The binder covers a mostly helical surface on a Nif11 domain-containing protein from an unclassified Nostoc, along with the loop that ends the target sequence shown. The surface mixes aromatic and aliphatic side chains with lysines and arginines, and the binder is a nanobody (VHH). All structures here are computer predictions, and each outcome comes from scoring the modelled interface, with nothing measured.

Target sequence: MLSSFFTLAEEREKIFRNELIQYGVSSKKAVIAAKIIASGQSDELLSQEEIRIVKDARQKWSVRNKRYKP

Starting nanobody: QLQLQESGPGLVKPSETLSLTCTVSGGSISHWRYYWSWIRQPPGKGLEWIGHIFAEDPTNYNPSLKNRVTISVDTSKNQFSLKLSSVTAADTAVYYCARGDFANGDTTSRGQGTLVTVSS

This is the structural model for those sequences.
């Protein structure tokens, strides 16, 4: 019952985190990256380490997603 | 707001280089969340992904086109471009530029498309 009240955004964050892990992002970094990406924070608010984590995740995602997603 | 507009020659001779530019307005090409794609649709066929780029990242290309394709970004003009070398009649298609959202993987905007014909 309670799981049916999760927002779509929270479920998409979990799915995205799991995709990042499948693409070779460490579990700890995938959690961090998925939260940052889901929140829509600007790069200006991120620490240098957070920026490195997001860029690593983005690169790994990009290599695996060689398709048009309409 | 966000608009994407393809521009470039509509006719290219065989063996030459097809060159297109996508001008983005109403949003920044450098935003970490968005990636920018070139897609084409040959007459009577489905959509074919050419490649995509995040502004500061290495480009990713369709393996079947990798030898002939370059996608580049000009952040100062808020534009990204496509060059496809050594074209043949098989490269005749409607070419689209598009924005995708890294966070959920969906295309969020697409240009109107521009027909490029490869002909003598």
């Amino acid at each position: 019952m309670l799981s049916s009240f999760f927002t779509l955004a929270e479920e998409r964050e979990k799915i995205f985190r799991n995709e990042l892990i499948q693409y070779g992002v460490s579990s700890k970094k995938a959690v961090i990256a998925a939260k940052i990406i889901a929140s829509g924070q600007s790069d200006e608010l991120l620490s240098q380490e957070e920026i490195r984590i997001v860029k690593d995740a983005r690169q790994k995602w990009s290599v695996r997603n060689k398709r048009y997603k309409p | 707001q966000l608009q994407l507009q393809e521009s470039g020659p509509g006719l290219v001779k065989p063996s030459e280089t097809l060159s297109l530019t996508c001008t983005v307005s109403g949003g920044s090409i450098s935003h970490w969340r968005y990636y920018w794609s070139w897609i084409r649709q040959p007459p009577g066929k489905g959509l074919e992904w050419i490649g995509h780029i995040f502004a500061e990242d290495p480009t990713n290309y369709n393996p079947s086109l990798k030898n002939r394709v370059t996608i580049s970004v000009d952040t100062s003009k808020n534009q990204f471009s496509l060059k496809l070398s050594s074209v043949t009649a098989a490269d005749t298609a409607v070419y689209y530029c598009a924005r995708g959202d890294f966070a959920n993987g969906d295309t969020t905007s697409r240009g109107q498309g521009t027909l490029v014909t490869v002909s003598s």

Numbering runs sequentially along each chain, without an antibody scheme. At the start, the nanobody's CDR loops gather around target F16, I37, R58, W61 and S62, while framework residues I39, L47 and W49 meet target Y68. Each candidate is made from, and compared with, the best design so far, called the template.

## Candidate 1: G105A

The CDR3 swap G105A leaves predicted affinity about the same. Glycine grazes target W61 and K69, and alanine grazes only K69. Nearby, binder T108 replaces T107 against target Y68, and T107 loses its backbone-to-backbone hydrogen bond with target K69. The added methyl group seems to reshuffle contacts for no net gain, and the template keeps glycine.

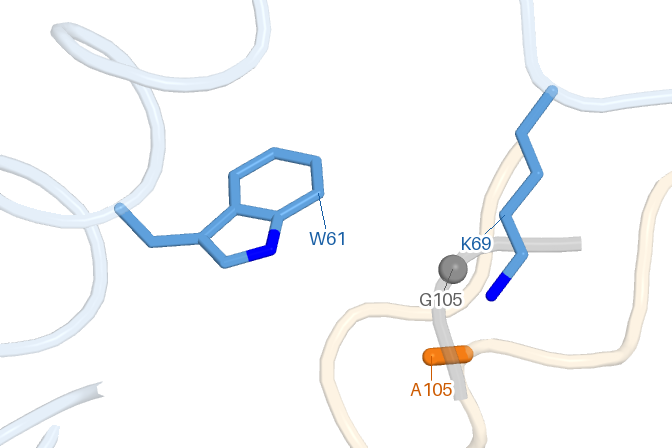
G105A beside target W61 and K69, with the old side chain in gray, the new one in orange and target residues in blue. These views use one predicted model apiece and draw its polar contacts as dashes; the text follows the consensus of the predictions, so the two can differ.

## Candidate 2: W32L

With W32L in CDR1, predicted affinity increases. Tryptophan rests against target I37 and D43, whereas leucine meets D43 and R58, keeping the backbone hydrogen bond to R58. Binder R33 now covers target I37, binder F102 reaches target L20, and binder A103 meets target F16. The smaller side chain may let neighboring residues settle onto this hydrophobic patch. This candidate becomes the template.

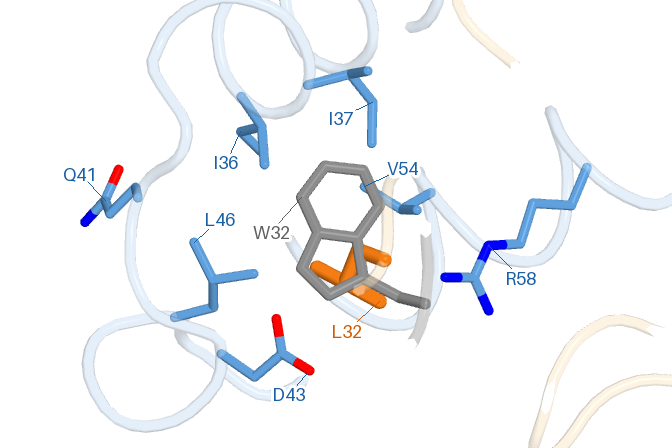
W32L among target residues including I37, D43, V54 and R58.

## Candidate 3: Y35I

Y35I, also in CDR1, underperforms in silico. Isoleucine touches target W61 as tyrosine does, but the pose shifts: framework I39 and L47 lose target Y68, and framework W49 loses target K66. A short, branched side chain may be unable to hold the nanobody in the orientation that the ring supports. Tyrosine stays.

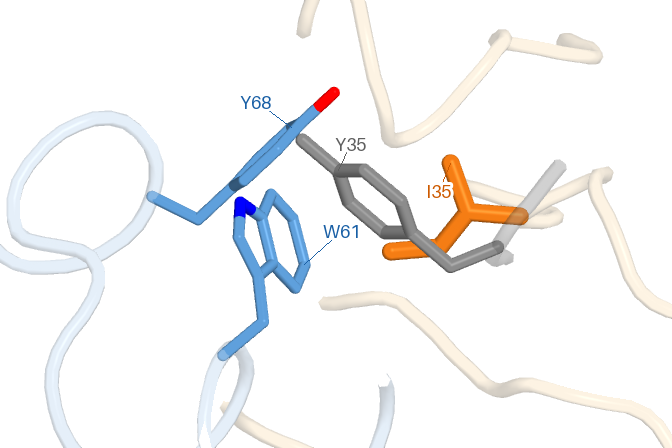
Y35I with target W61 and Y68.

## Candidate 4: F54Q

The CDR2 swap F54Q is computed to be unfavorable. In the template, phenylalanine lies against target R58 and W61, both natural partners for an aromatic ring. The variant cannot be placed on the target reliably, so its contacts offer no explanation. The template is unchanged.

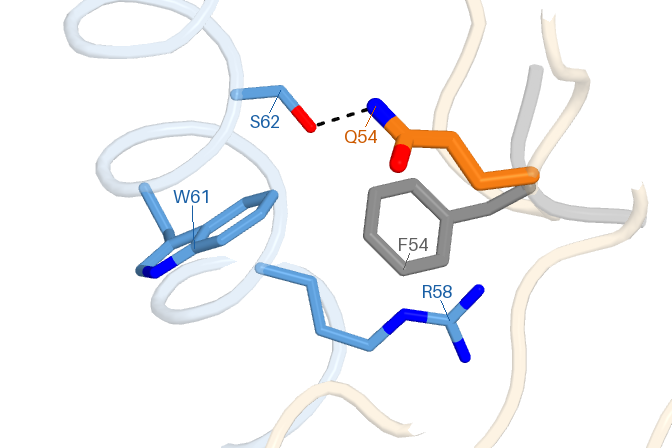
F54Q with target R58, W61 and S62.

## Candidate 5: F102I

By the score, F102I in CDR3 is about level with the template. Phenylalanine spans target F16, L20, I37, A57, R58 and W61, of which isoleucine retains F16, R58 and W61. A smaller hydrophobic side chain apparently suffices, even with less reach. The swap is not carried forward.

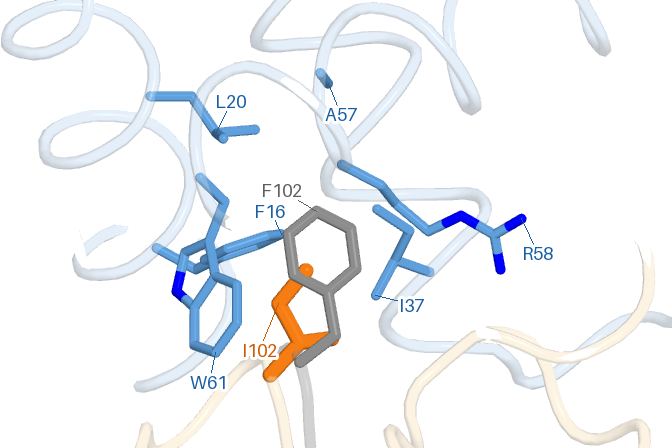
F102I amid target F16, L20, I37, A57, R58 and W61.

## Candidate 6: G105D

G105D in CDR3 makes little difference to predicted affinity. Glycine's faint contacts with target W61 and K69 give way to a carboxylate near target E19, a pairing of like charges. Binder H52 gains contact with target W61, while binder R110 loses a hydrogen bond to target Y68. Any repulsion appears mild or offset, and glycine is retained.

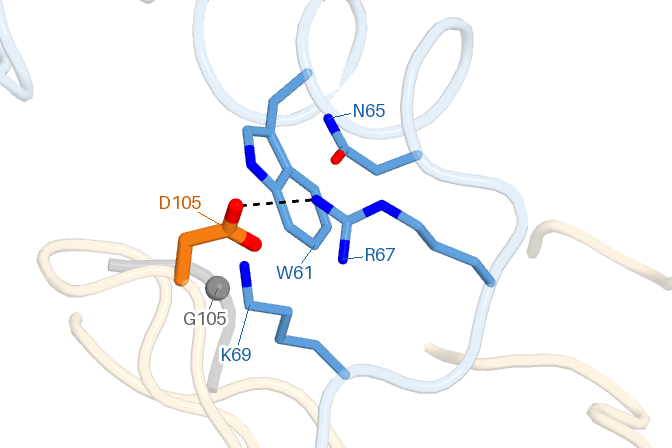
G105D with target W61, N65, R67 and K69.

## Candidate 7: E56W

In CDR2, E56W is computed to be roughly neutral. Glutamate forms a salt bridge with target K55 in the starting design but only brushes it in this template. Tryptophan finds no lasting contact, which suggests that the position contributes little. The template keeps E56.

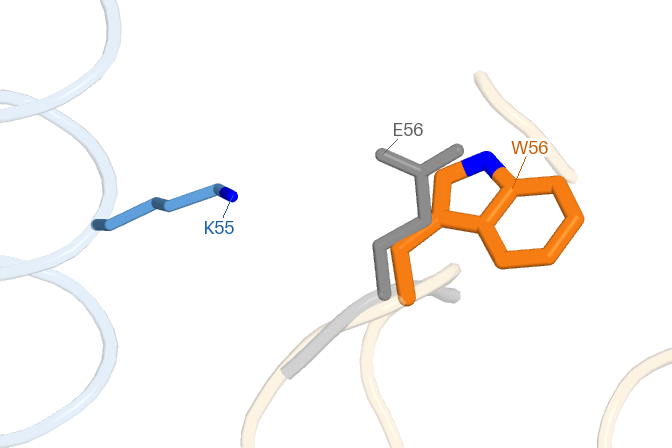
E56W near target K55.

## Candidate 8: R33I

The CDR1 swap R33I outperforms the template in silico. Arginine lies against target I37 and isoleucine hardly reaches it, so the local contact does not explain the gain. Elsewhere, binder L32 meets target K55, binder F102 trades target L20 for V54, and the backbone of binder A55 hydrogen-bonds to target R58, although binder N60 lets go of target S62 and K66. The benefit may lie in this wider adjustment. I33 enters the template.

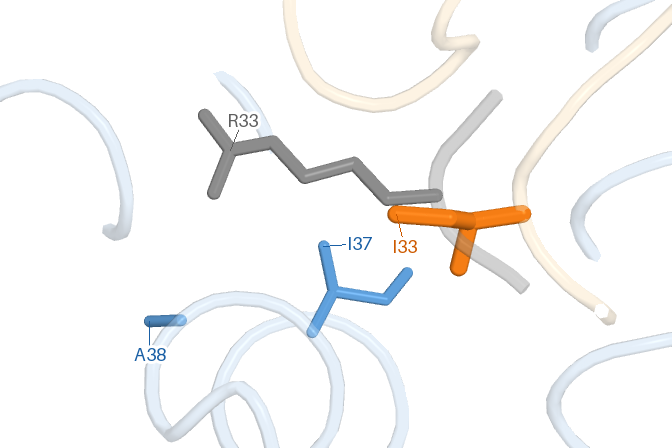
R33I beside target I37 and A38.

## Candidate 9: A55P and D106R

Together, A55P in CDR2 and D106R in CDR3 are expected to enhance affinity. Proline preserves alanine's backbone hydrogen bond to target R58 and may stiffen the loop. Aspartate only skims target K69 and P70, whereas the longer arginine donates a hydrogen bond to the backbone of P70. Neither swap is tested alone, so the credit cannot be assigned. Both are carried forward.

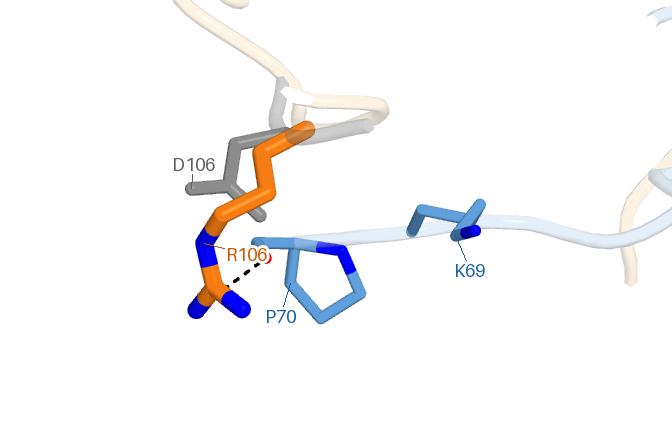
D106R with target K69 and P70.

## Candidate 10: F54Q

When F54Q is made in CDR2 of the current template, predicted affinity decreases. Glutamine keeps the contact with target R58 but gives up W61. It forms a hydrogen bond to target S62, while binder H52 loses its own bond to that serine. The swap thus seems to sacrifice aromatic packing merely to exchange one hydrogen bond for another. F54 remains.

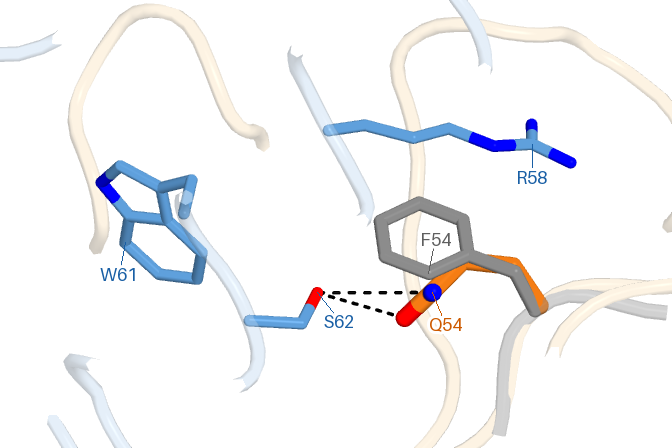
F54Q alongside target R58, W61 and S62.

## Candidate 11: N104T

N104T in CDR3 performs on a par with the template in silico. Asparagine has no consistent partner on the target, and threonine makes only glancing contact with target K69. That fits a position at the margin of the interface, and the swap is not kept.

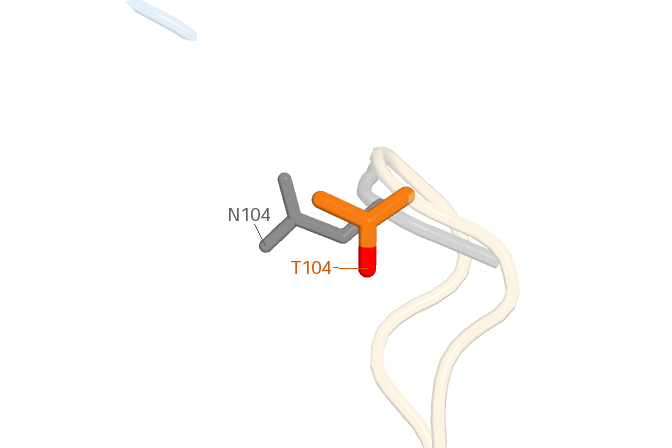
N104T, with no target residue close enough to be drawn.

## Candidate 12: I33R

I33R, which returns arginine to this CDR1 position, is superior by the score. Where isoleucine only grazes target I37, arginine lies against it and also hydrogen-bonds to its backbone. Binder L32 loses target V54 and K55, and binder P55 loses its bond to target R58.

Candidate 8 favors the opposite swap, but the arginine removed there lacks this backbone bond, and the template has since gained P55 and R106. The preference at position 33 therefore seems to depend on the rest of the design. This candidate becomes the template.

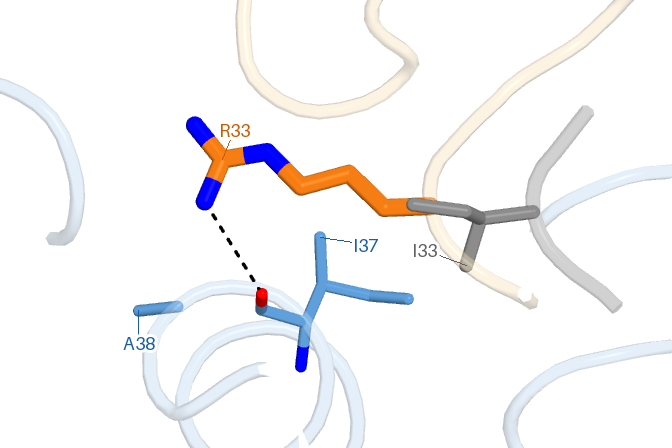
I33R beside target I37 and A38.

## Candidate 13: H52E

Predicted affinity decreases sharply with H52E in CDR2. Histidine sits against target S62 and hydrogen-bonds to it, while glutamate instead forms a salt bridge with target R67. Framework I39 and L47 lose target Y68, and framework W49 loses target K66. The new charge pair apparently cannot make up for the lost serine contact and framework packing. Histidine stays.

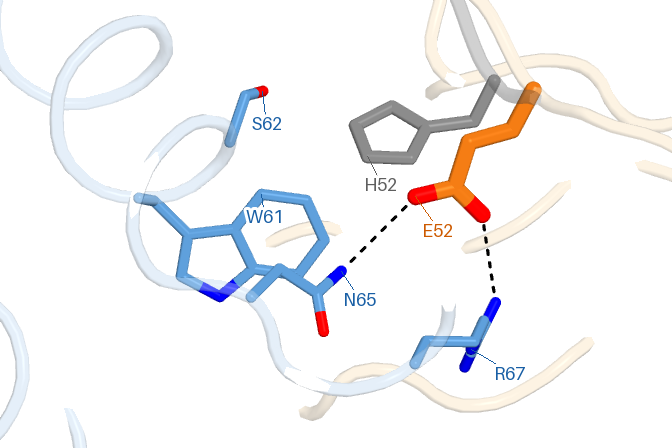
H52E with target W61, S62, N65 and R67.

## Candidate 14: A103W

The CDR3 swap A103W leaves expected affinity essentially unchanged. Alanine lightly touches target F16 and I37. Tryptophan spreads across target R12, E13, F16, I37 and A38, with a backbone hydrogen bond to R12. The contacts do not explain why this larger footprint brings no benefit, and the template keeps alanine.

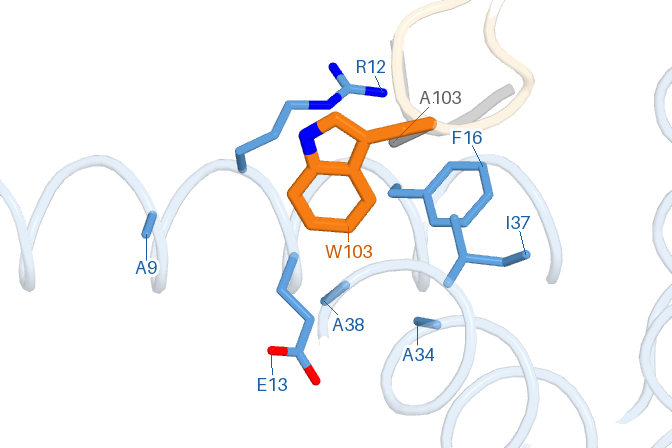
A103W among target residues including R12, E13, F16, I37 and A38.

## Candidate 15: F102Q

F102Q in CDR3 is computed to be strongly unfavorable. Glutamine still reaches target F16, I37, R58 and W61, but loses L20 and A57. Isoleucine also loses those contacts in candidate 5 at no clear cost, albeit on an earlier template, so polarity is a likelier cause than size. An amide in this hydrophobic patch probably sheds water without gaining hydrogen bonds in return. F102 is retained.

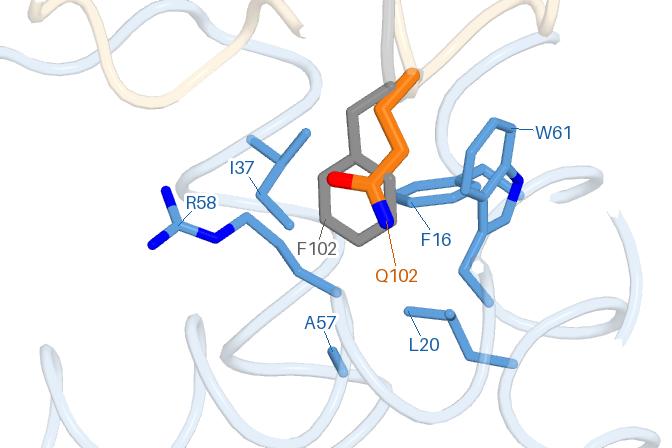
F102Q amid target F16, L20, I37, A57, R58 and W61.

## Candidate 16: Y35T

In CDR1, Y35T is far inferior by the score. Tyrosine rests against target W61, which the short threonine scarcely reaches, and binder R106 also loses contact with target K69. Taken with Y35I, this suggests that the position needs the length or flat face of a ring. The template keeps tyrosine.

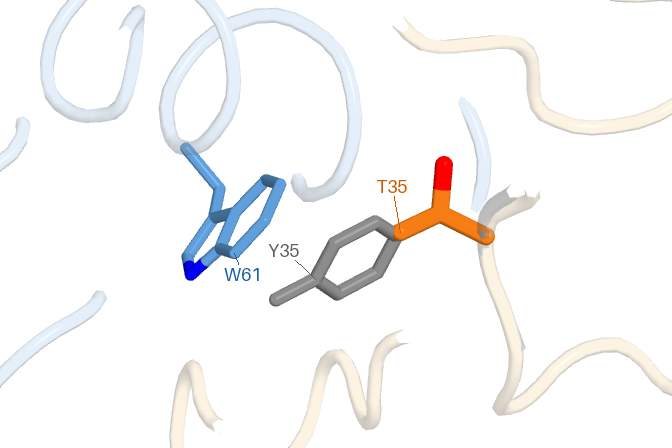
Y35T next to target W61.

## The top-ranked design

Candidate 12 is the best overall. It far outperforms the starting design in silico, and its interface is predicted with confidence. It differs from the start by W32L, A55P and D106R, with position 33 back at arginine.

Final sequence: QLQLQESGPGLVKPSETLSLTCTVSGGSISHLRYYWSWIRQPPGKGLEWIGHIFPEDPTNYNPSLKNRVTISVDTSKNQFSLKLSSVTAADTAVYYCARGDFANGRTTSRGQGTLVTVSS

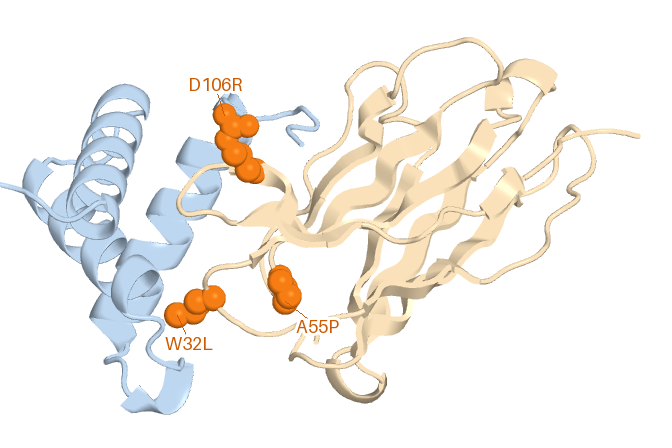
The whole final complex, with the target in pale blue, the binder in pale orange and the side chains that differ from the start as orange spheres.

## What this target wants from a binder

The predictions favor a hydrophobic, largely aromatic cluster around target W61. Binder Y35 and F54 are preferred as rings, while position 102, which also faces target F16, accepts either phenylalanine or isoleucine. Beside this cluster, histidine at 52 supplies a hydrogen bond to target S62. The hydrophobic framework residues I39, L47 and W49 cover target K66 to Y68. They are never swapped, but partial loss of their contacts accompanies lower predicted affinity with both Y35I and H52E.

Around this core, the models prefer leucine over tryptophan at binder position 32, and P55 together with R106, whose side chain reaches the backbone of target P70. In that setting, arginine is favored at 33, against target I37. The swaps tried at binder positions 56, 103, 104 and 105 make little computed difference.

The predictions argue against short, branched side chains at 35, glutamine at 54 or 102, and glutamate at 52. Here a new salt bridge or a larger footprint does not by itself raise predicted affinity, and the favored designs keep their hold on target W61, S62 and Y68 together.